# Side-chain replacements in a minibinder against a Sphingomonas nucleotidyltransferase

The target was a nucleotidyltransferase from Sphingomonas.

Target sequence: MEQPRWHLRHDNLKSALNKLLTEAIDGLRAGRLSMLEREGLIQRFEYSWELGWKTMRDYLRATGAGVAVPVPTNVIRAAFAVGLIADGDAWIEAKNARNAMAHEYDRLRADEVAAAIRDRFHPLLLALDAALDRERSIGN

Starting binder sequence: NDDVQTEEQEFELEQLYHTVHELQWALGKLVSDEEADAILAHYNRVLGIGSPAKRRQGLRDQIVVLERLLVAARARAAAQ

The two are predicted to dock like this:
């Protein structure tokens, strides 16, 4: 039997977290990032966040809880409602921080966003990854 | 329609982003801020492409450029 679509996207999310975002977070902890590395951390977070909500979307469809209009905020709220994620508001906050970065090249705000990714948003992505692992282990 | 992706094409797009992010990180401390600006400007233009098919091609083109830049940047670093 072929893997569900959300398993394949979850594999991509896990790879992005383990090989891209966590690497960049480790780089931030180790010292000063160059300009390209700082933008790379933000880009890796944006990519991982996008994979996260799309994996939630695919999971909800596969488990019968799909949303009629699958835009990110609707998907995140539905994922919270079924208990896949614990903090839907934090996921929305992460989206808003990402959007603010797209409109400004303020280096002070970029440092603040990098710290928020390290301290607040990376743990959200790790928690989603763990929740999805649990769902796969029980046969979903 | 050019705006519709198959599932396989969606996963290809994801792998292309993954590769671009790996290569740009590898260049991170090897390039000047001016070179970094050029890399980011090109990447941002690719991100702005609305057609998924054209964006996949833009990412493939970016990868070729980044691989060449990485070889050159590593050669410069080794020479110092």
């Amino acid at each position: 039997m072929e893997q569900p679509r959300w398993h394949l996207r979850h594999d991509n999310l896990k790879s992005a977290l383990n090989k891209l975002l966590t690497e960049a977070i480790d780089g931030l902890r180790a010292g000063r990032l160059s300009m390209l590395e700082r933008e790379g951390l933000i880009q890796r977070f944006e990519y991982s966040w996008e994979l996260g909500w799309k994996t939630m979307r695919d999971y909800l469809r596969a488990t019968g809880a799909g949303v009629a209009v699958p835009v990110p905020t609707n998907v995140i709220r539905a994922a919270f409602a079924v208990g896949l994620i614990a903090d839907g508001d934090a996921w929305i906050e992460a989206k808003n921080a990402r959007n603010a970065m797209a409109h400004e090249y303020d280096r002070l705000r970029a440092d603040e966003v990098a710290a928020a990714i390290r301290d607040r948003f990376h743990p959200l992505l790790l928690a989603l990854d763990a929740a999805l692992d649990r769902e796969r282990s029980i046969g979903n | 329609n050019d705006d519709v992706q198959t599932e396989e094409q969606e996963f290809e797009l994801e792998q292309l982003y993954h590769t671009v992010h790996e290569l740009q990180w590898a260049l991170g401390k090897l390039v000047s801020d001016e070179e970094a600006d050029a890399i980011l400007a090109h990447y941002n233009r690719v991100l702005g492409i609305g057609s998924p098919a054209k964006r996949r091609q833009g990412l493939r083109d970016q990868i070729v450029v980044l691989e060449r830049l990485l070889v050159a940047a590593r050669a410069r670093a080794a020479a110092q």

Nothing was measured in the lab: every structure and every outcome here came from computational prediction.

## The middle of helix 1 and the contacts of helix 2

The first variant carried H21L, in the binder's helix 1. H21 had rested against target L20, R44 and Y47, with a backbone hydrogen bond to R44. The variant was predicted to bind better than the starting design and became the reference. L21 kept those contacts and also reached target Q43. A leucine, a tyrosine ring and the aliphatic stem of an arginine make a largely nonpolar setting, which probably suited leucine better than a polar imidazole.

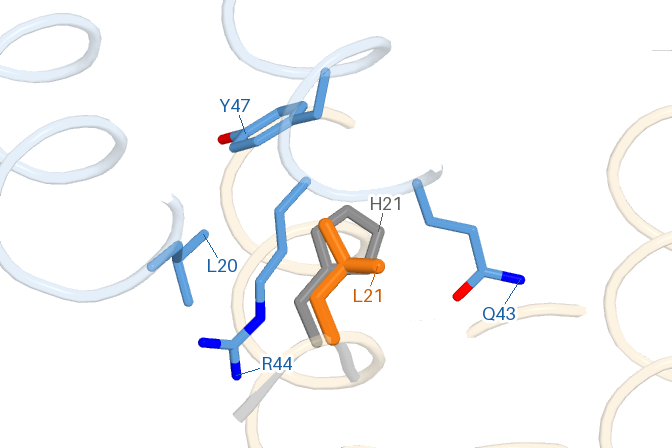
H21L among target L20, Q43, R44 and Y47, with the old side chain in gray, the new one in orange and target residues in blue. Throughout, dashed lines are the polar contacts of just the one model drawn; the text counts only contacts that most of the models share.

E14Q+L27F+Y43M altered both helices. In helix 1, E14 had formed a salt bridge with target R9, hydrogen bonds with N12 and Y47 (the latter involving backbone) and a contact with L51, while L27 only grazed target L36. In helix 2, Y43 had lain against target Q43. Computed binding was essentially unchanged, and the reference was kept. Q14 lost the salt bridge but retained the other interactions and leaned on target Y47. F27 and binder Q24 settled against target L36, whereas M43 hardly reached target Q43. Gains and losses may have cancelled, or each may have been small.

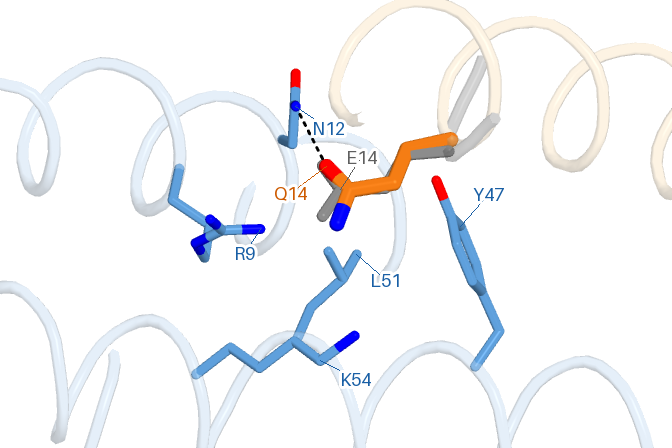
E14Q with target R9, N12, Y47, L51 and K54.

L40I replaced a helix 2 leucine that touched target L36 and E39. The variant performed about as well as the reference in silico and was not adopted. I40 met the same target residues, suggesting that the branching of the side chain mattered little here.

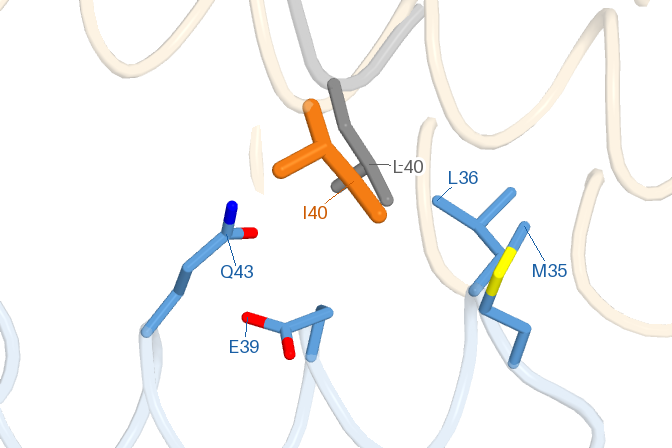
L40I beside target M35, L36, E39 and Q43.

Y17R+H18Y+Q24I lay entirely in helix 1. Y17 had contacted target Y47, H18 had sat against target S15, L20 and Y47, and Q24 had hydrogen-bonded to target Q43. This variant was expected to be a stronger binder and became the reference, with L21 retained. R17 stayed against target Y47 and added a salt bridge to E50. Y18 covered the histidine's partners with a larger ring, and I24 exchanged the hydrogen bond for nonpolar contact with target L36. Both the charge pair and the added hydrophobic surface could have helped, but this variant alone could not separate them.

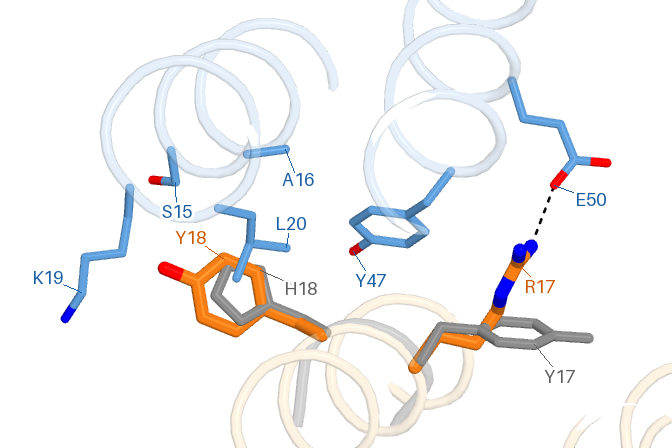
H18Y and Y17R with target S15, A16, K19, L20, Y47 and E50.

## Polar and nonpolar sites along both helices

E14R+D37E+I39L reversed the charge of E14, which engaged target R9, N12, Y47 and L51. It also changed two helix 2 residues: D37, at the fringe of target M35, and I39, against target L36. The variant was predicted to bind far worse and was discarded. No reliable complex was obtained, so new contacts could not be assigned. Repulsion between R14 and target R9 was a plausible cause, and one compatible with the earlier tolerance of neutral Q14, but the helix 2 replacements could not be excluded.

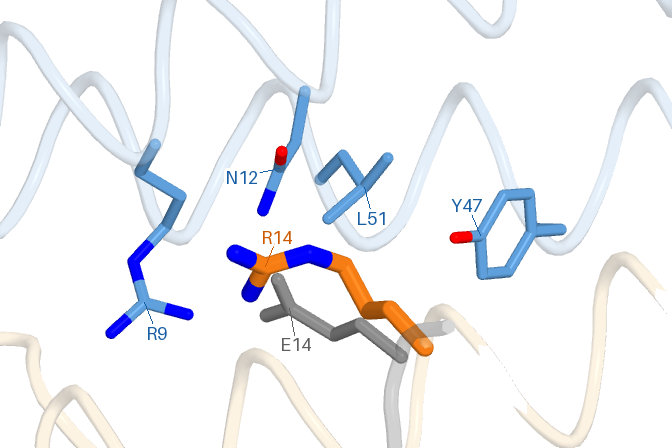
E14R, laid onto the reference pose, with target R9, N12, Y47 and L51.

In Y18I+E22K+Y43F, the outgoing Y18 had covered target S15, L20 and Y47. E22, also in helix 1, had only brushed target L20 and R44, and binder Y43 had touched target Q43. Computed binding fell steeply, and the reference stood. The prediction did not settle on a trustworthy binding mode. Isoleucine may have failed to fill the space of the ring, or K22 may have been repelled by target R44, though neither idea was tested separately.

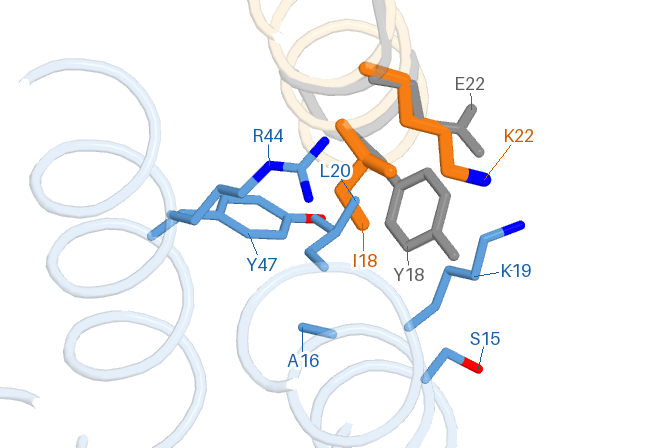
Y18I and E22K, laid onto the reference pose, with target S15, A16, K19, L20, R44 and Y47.

E22M+D37M+L40M put methionine at three sites. E22 had been marginal to target L20 and R44, as had D37 to target M35, while L40 contacted target L36 and E39. Predicted binding stayed about level, and the replacements were not carried forward. M22 and M37 remained peripheral, and M40 extended to target Q43. Binder V31 and A36 gained contact with target L36 and M35, respectively. The acids at 22 and 37 thus appeared dispensable, and the extra contacts brought no evident benefit.

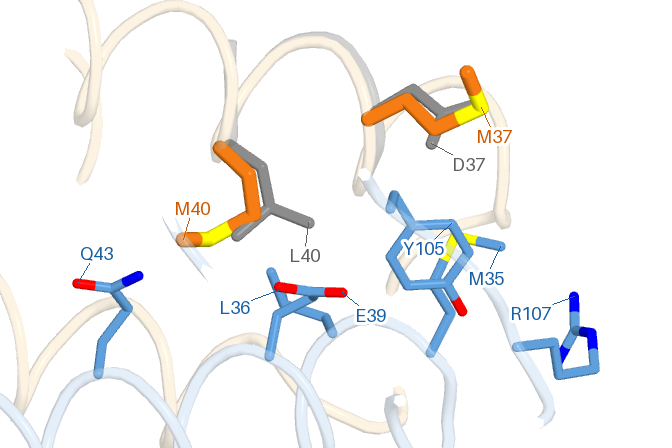
L40M and D37M with target M35, L36, E39, Q43, Y105 and R107.

E7D+I24W+D37W shortened E7, which lay against target R5 in a salt bridge near the start of helix 1. It also enlarged I24, on target L36, and D37, which skimmed target M35. The variant underperformed the reference in silico and was dropped. D7 preserved the salt bridge, W24 contacted target L36 and E39 and hydrogen-bonded to the L36 backbone, and W37 lay on target M35. Binder L27, D33 and A36 also gained contacts in this region, although binder K29 stopped packing against target E37. The mostly richer contacts did not explain the decline.

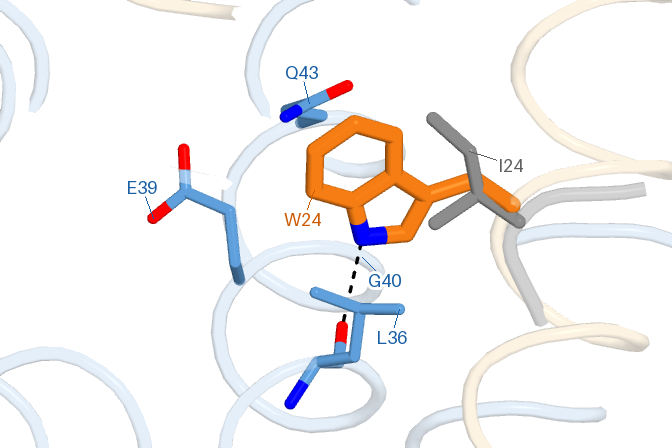
I24W with target L36, E39, G40 and Q43.

L21I+E22D+I39T changed L21, seated among target L20, Q43, R44 and Y47, together with the peripheral E22 and with I39, which touched target L36. It was expected to be a much weaker binder and was set aside. I21 lost target L20 and the backbone hydrogen bond to R44, D22 hardly touched the target, and T39 made no stable contact. Despite some gains elsewhere, binder E7, F11 and Y18 lost their packing against target R5, R9 and S15, respectively. A β-branched residue at 21 may have seated helix 1 poorly, and the smaller, more polar T39 may have added to the cost.

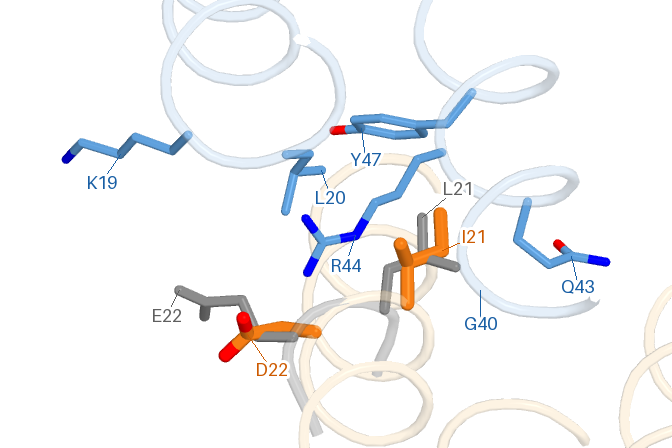
L21I and E22D with target K19, L20, G40, Q43, R44 and Y47.

## The end of helix 1

G28R added a long side chain where the binder had made a backbone hydrogen bond to S34, in a target loop. Computed binding went down sharply, so G28 was retained. R28 formed a salt bridge with target E37, and binder W25 gained contact with target G40. However, the bond to S34 disappeared, along with the packing of binder K29 on target E37 and of binder I39 on target L36. Glycine probably allowed a close approach that a new charge pair could not make up for.

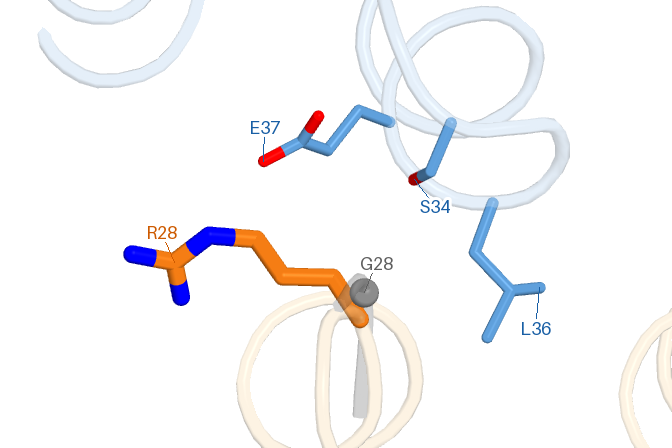
G28R with target S34, L36 and E37.

## The binding face of helix 1 and the adjoining loop

E10W+L21H+E22W removed the salt bridge between binder E10 and target R9, restored histidine in place of the leucine among target L20, Q43, R44 and Y47, and enlarged the marginal E22. The variant was predicted to bind much worse and was not kept. The binder shifted on the target. W10 lay against target R5 and L8, while binder E7 lost R5 and binder F11 lost L8. H21 no longer reached target Y47 or hydrogen-bonded to R44, and W22 only grazed target E23 and R44. The result agreed with the earlier preference for leucine at 21, but either tryptophan could also have contributed.

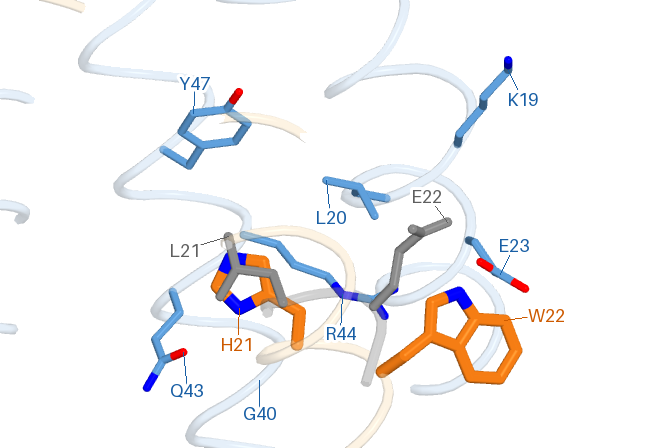
L21H and E22W with target K19, L20, E23, G40, Q43, R44 and Y47.

Y18F removed the hydroxyl from the ring that covered target S15, L20 and Y47. In silico, the variant was on a par with the reference, which kept Y18. F18 held the same contacts and added target K19. The hydroxyl therefore seemed unnecessary, with the ring providing the useful surface.

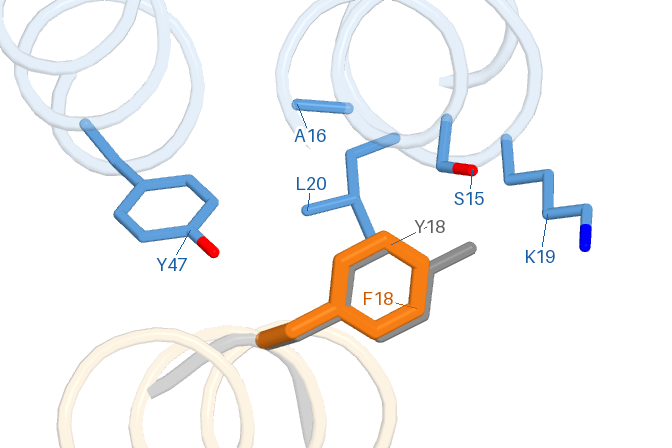
Y18F with target S15, A16, K19, L20 and Y47.

R17Y returned the starting tyrosine to a site where arginine lay along target Y47 and paired with E50. Computed binding went down, and R17 stayed. Y17 kept the contact with Y47 but could not form the salt bridge. Farther away, binder W25 gained interactions with target E23 and L33, and binder K29 lost its packing on E37. This single reversion indicated that R17 contributed to the reference, most likely through its pairing with target E50.

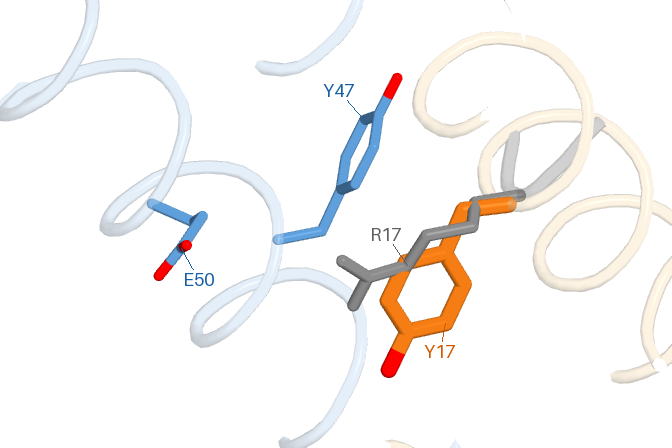
R17Y beside target Y47 and E50.

Q15H+K29R+I39F spanned helix 1, the loop and helix 2. Q15 had been in light contact with target N12 and Y47, K29 had lain against target E37 in a salt bridge, and I39 had touched target L36. The variant underperformed by a wide margin in silico and was rejected. H15 only brushed target Y47, and neither R29 nor F39 held a lasting contact. Binder L21, I24 and W25 lost their packing on target R44, L36 and E23, respectively, and binder D37 came near the like-charged target E39. Although charge at 29 and hydrophobicity at 39 were conserved, the larger side chains may not have fitted. No one replacement could be singled out.

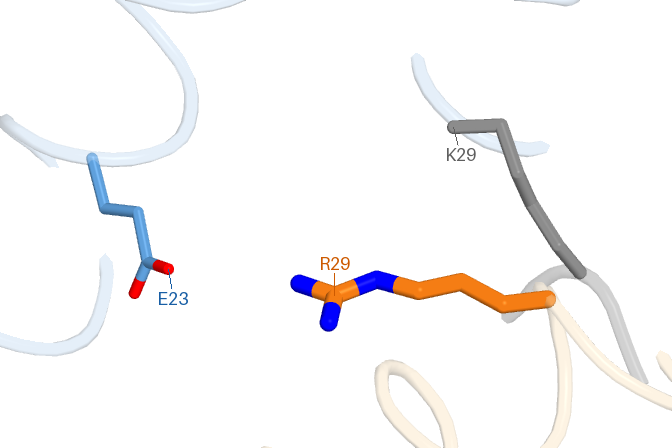
K29R, with the reference binder laid onto the new pose and target E23 drawn.

W25M replaced a helix 1 indole that spanned target E23, A24, E37 and R44. The variant was expected to be a weaker binder, and W25 was kept. M25 touched only target L20 and R44, and binder L21 lost its backbone hydrogen bond to R44. New contacts from binder K29 to the backbone of target R32, and from binder V31 to target L36, evidently did not compensate. A narrow, flexible chain probably could not cover the surface that the broad ring had.

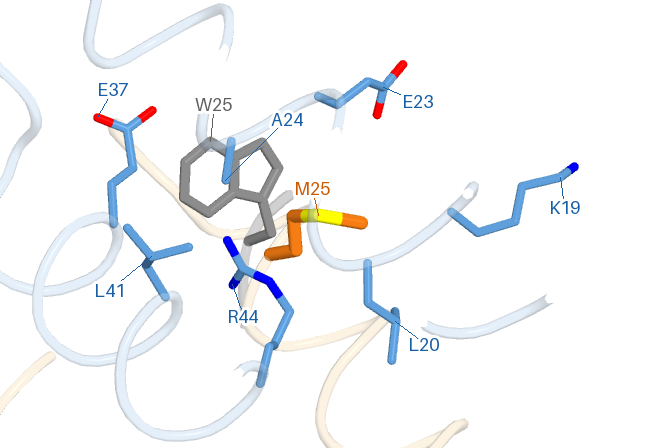
W25M with target K19, L20, E23, A24, E37, L41 and R44.

L21K introduced a positive charge where leucine sat among target L20, Q43, R44 and Y47. It was predicted to bind worse, and the reference was unchanged. K21 kept all the contacts, including the backbone hydrogen bond, so these alone did not account for the result. Partly burying an amine beside the positive target R44 was the likely penalty, in keeping with the advantage of leucine over polar histidine.

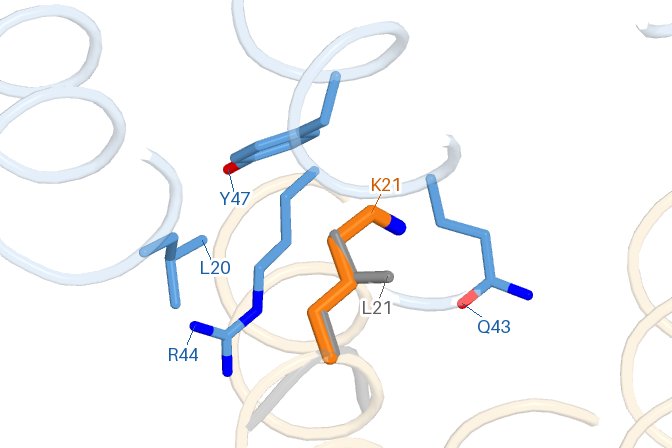
L21K among target L20, Q43, R44 and Y47.

## The complete interface

The best design carried Y17R+H18Y+H21L+Q24I and was predicted to bind far better than the starting design, with a confidently modelled interface.

Final binder sequence: NDDVQTEEQEFELEQLRYTVLELIWALGKLVSDEEADAILAHYNRVLGIGSPAKRRQGLRDQIVVLERLLVAARARAAAQ

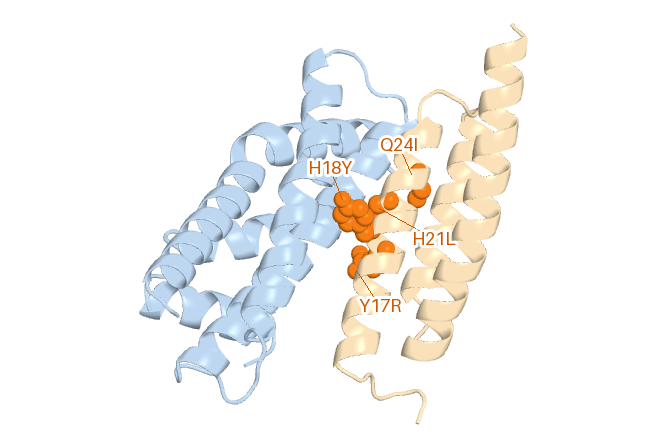
The final complex, with the target in pale blue, the binder in pale orange and the side chains that differ from the start as orange spheres.

The predictions favored an interface carried mainly by binder helix 1. Single replacements gave the clearest evidence: leucine at 21 against target L20, Q43, R44 and Y47, arginine at 17 to pair with target E50, a broad tryptophan at 25, and glycine at 28 beside target S34. Tyrosine and phenylalanine served about equally at 18.

Other preferences were less certain because they rested on combined replacements or on contacts alone. The favored design placed binder E7, E10 and E14 opposite target R5 and R9, with F11 against that same patch, and paired binder K29 with target E37. Binder I24, A36, I39 and L40 gave target L36 aliphatic partners, and position 40 also accepted isoleucine or methionine.

The predictions argued against a polar or positive residue at 21, methionine in place of the ring at 25, and a long side chain such as arginine at 28. More tentatively, they disfavored a positive charge at 14, β-branching at 18 or 21, and replacing I39. Added bulk at peripheral sites such as 22 and 37 brought no computed gain in the combinations tried, and extra contacts did not by themselves signal better predicted binding.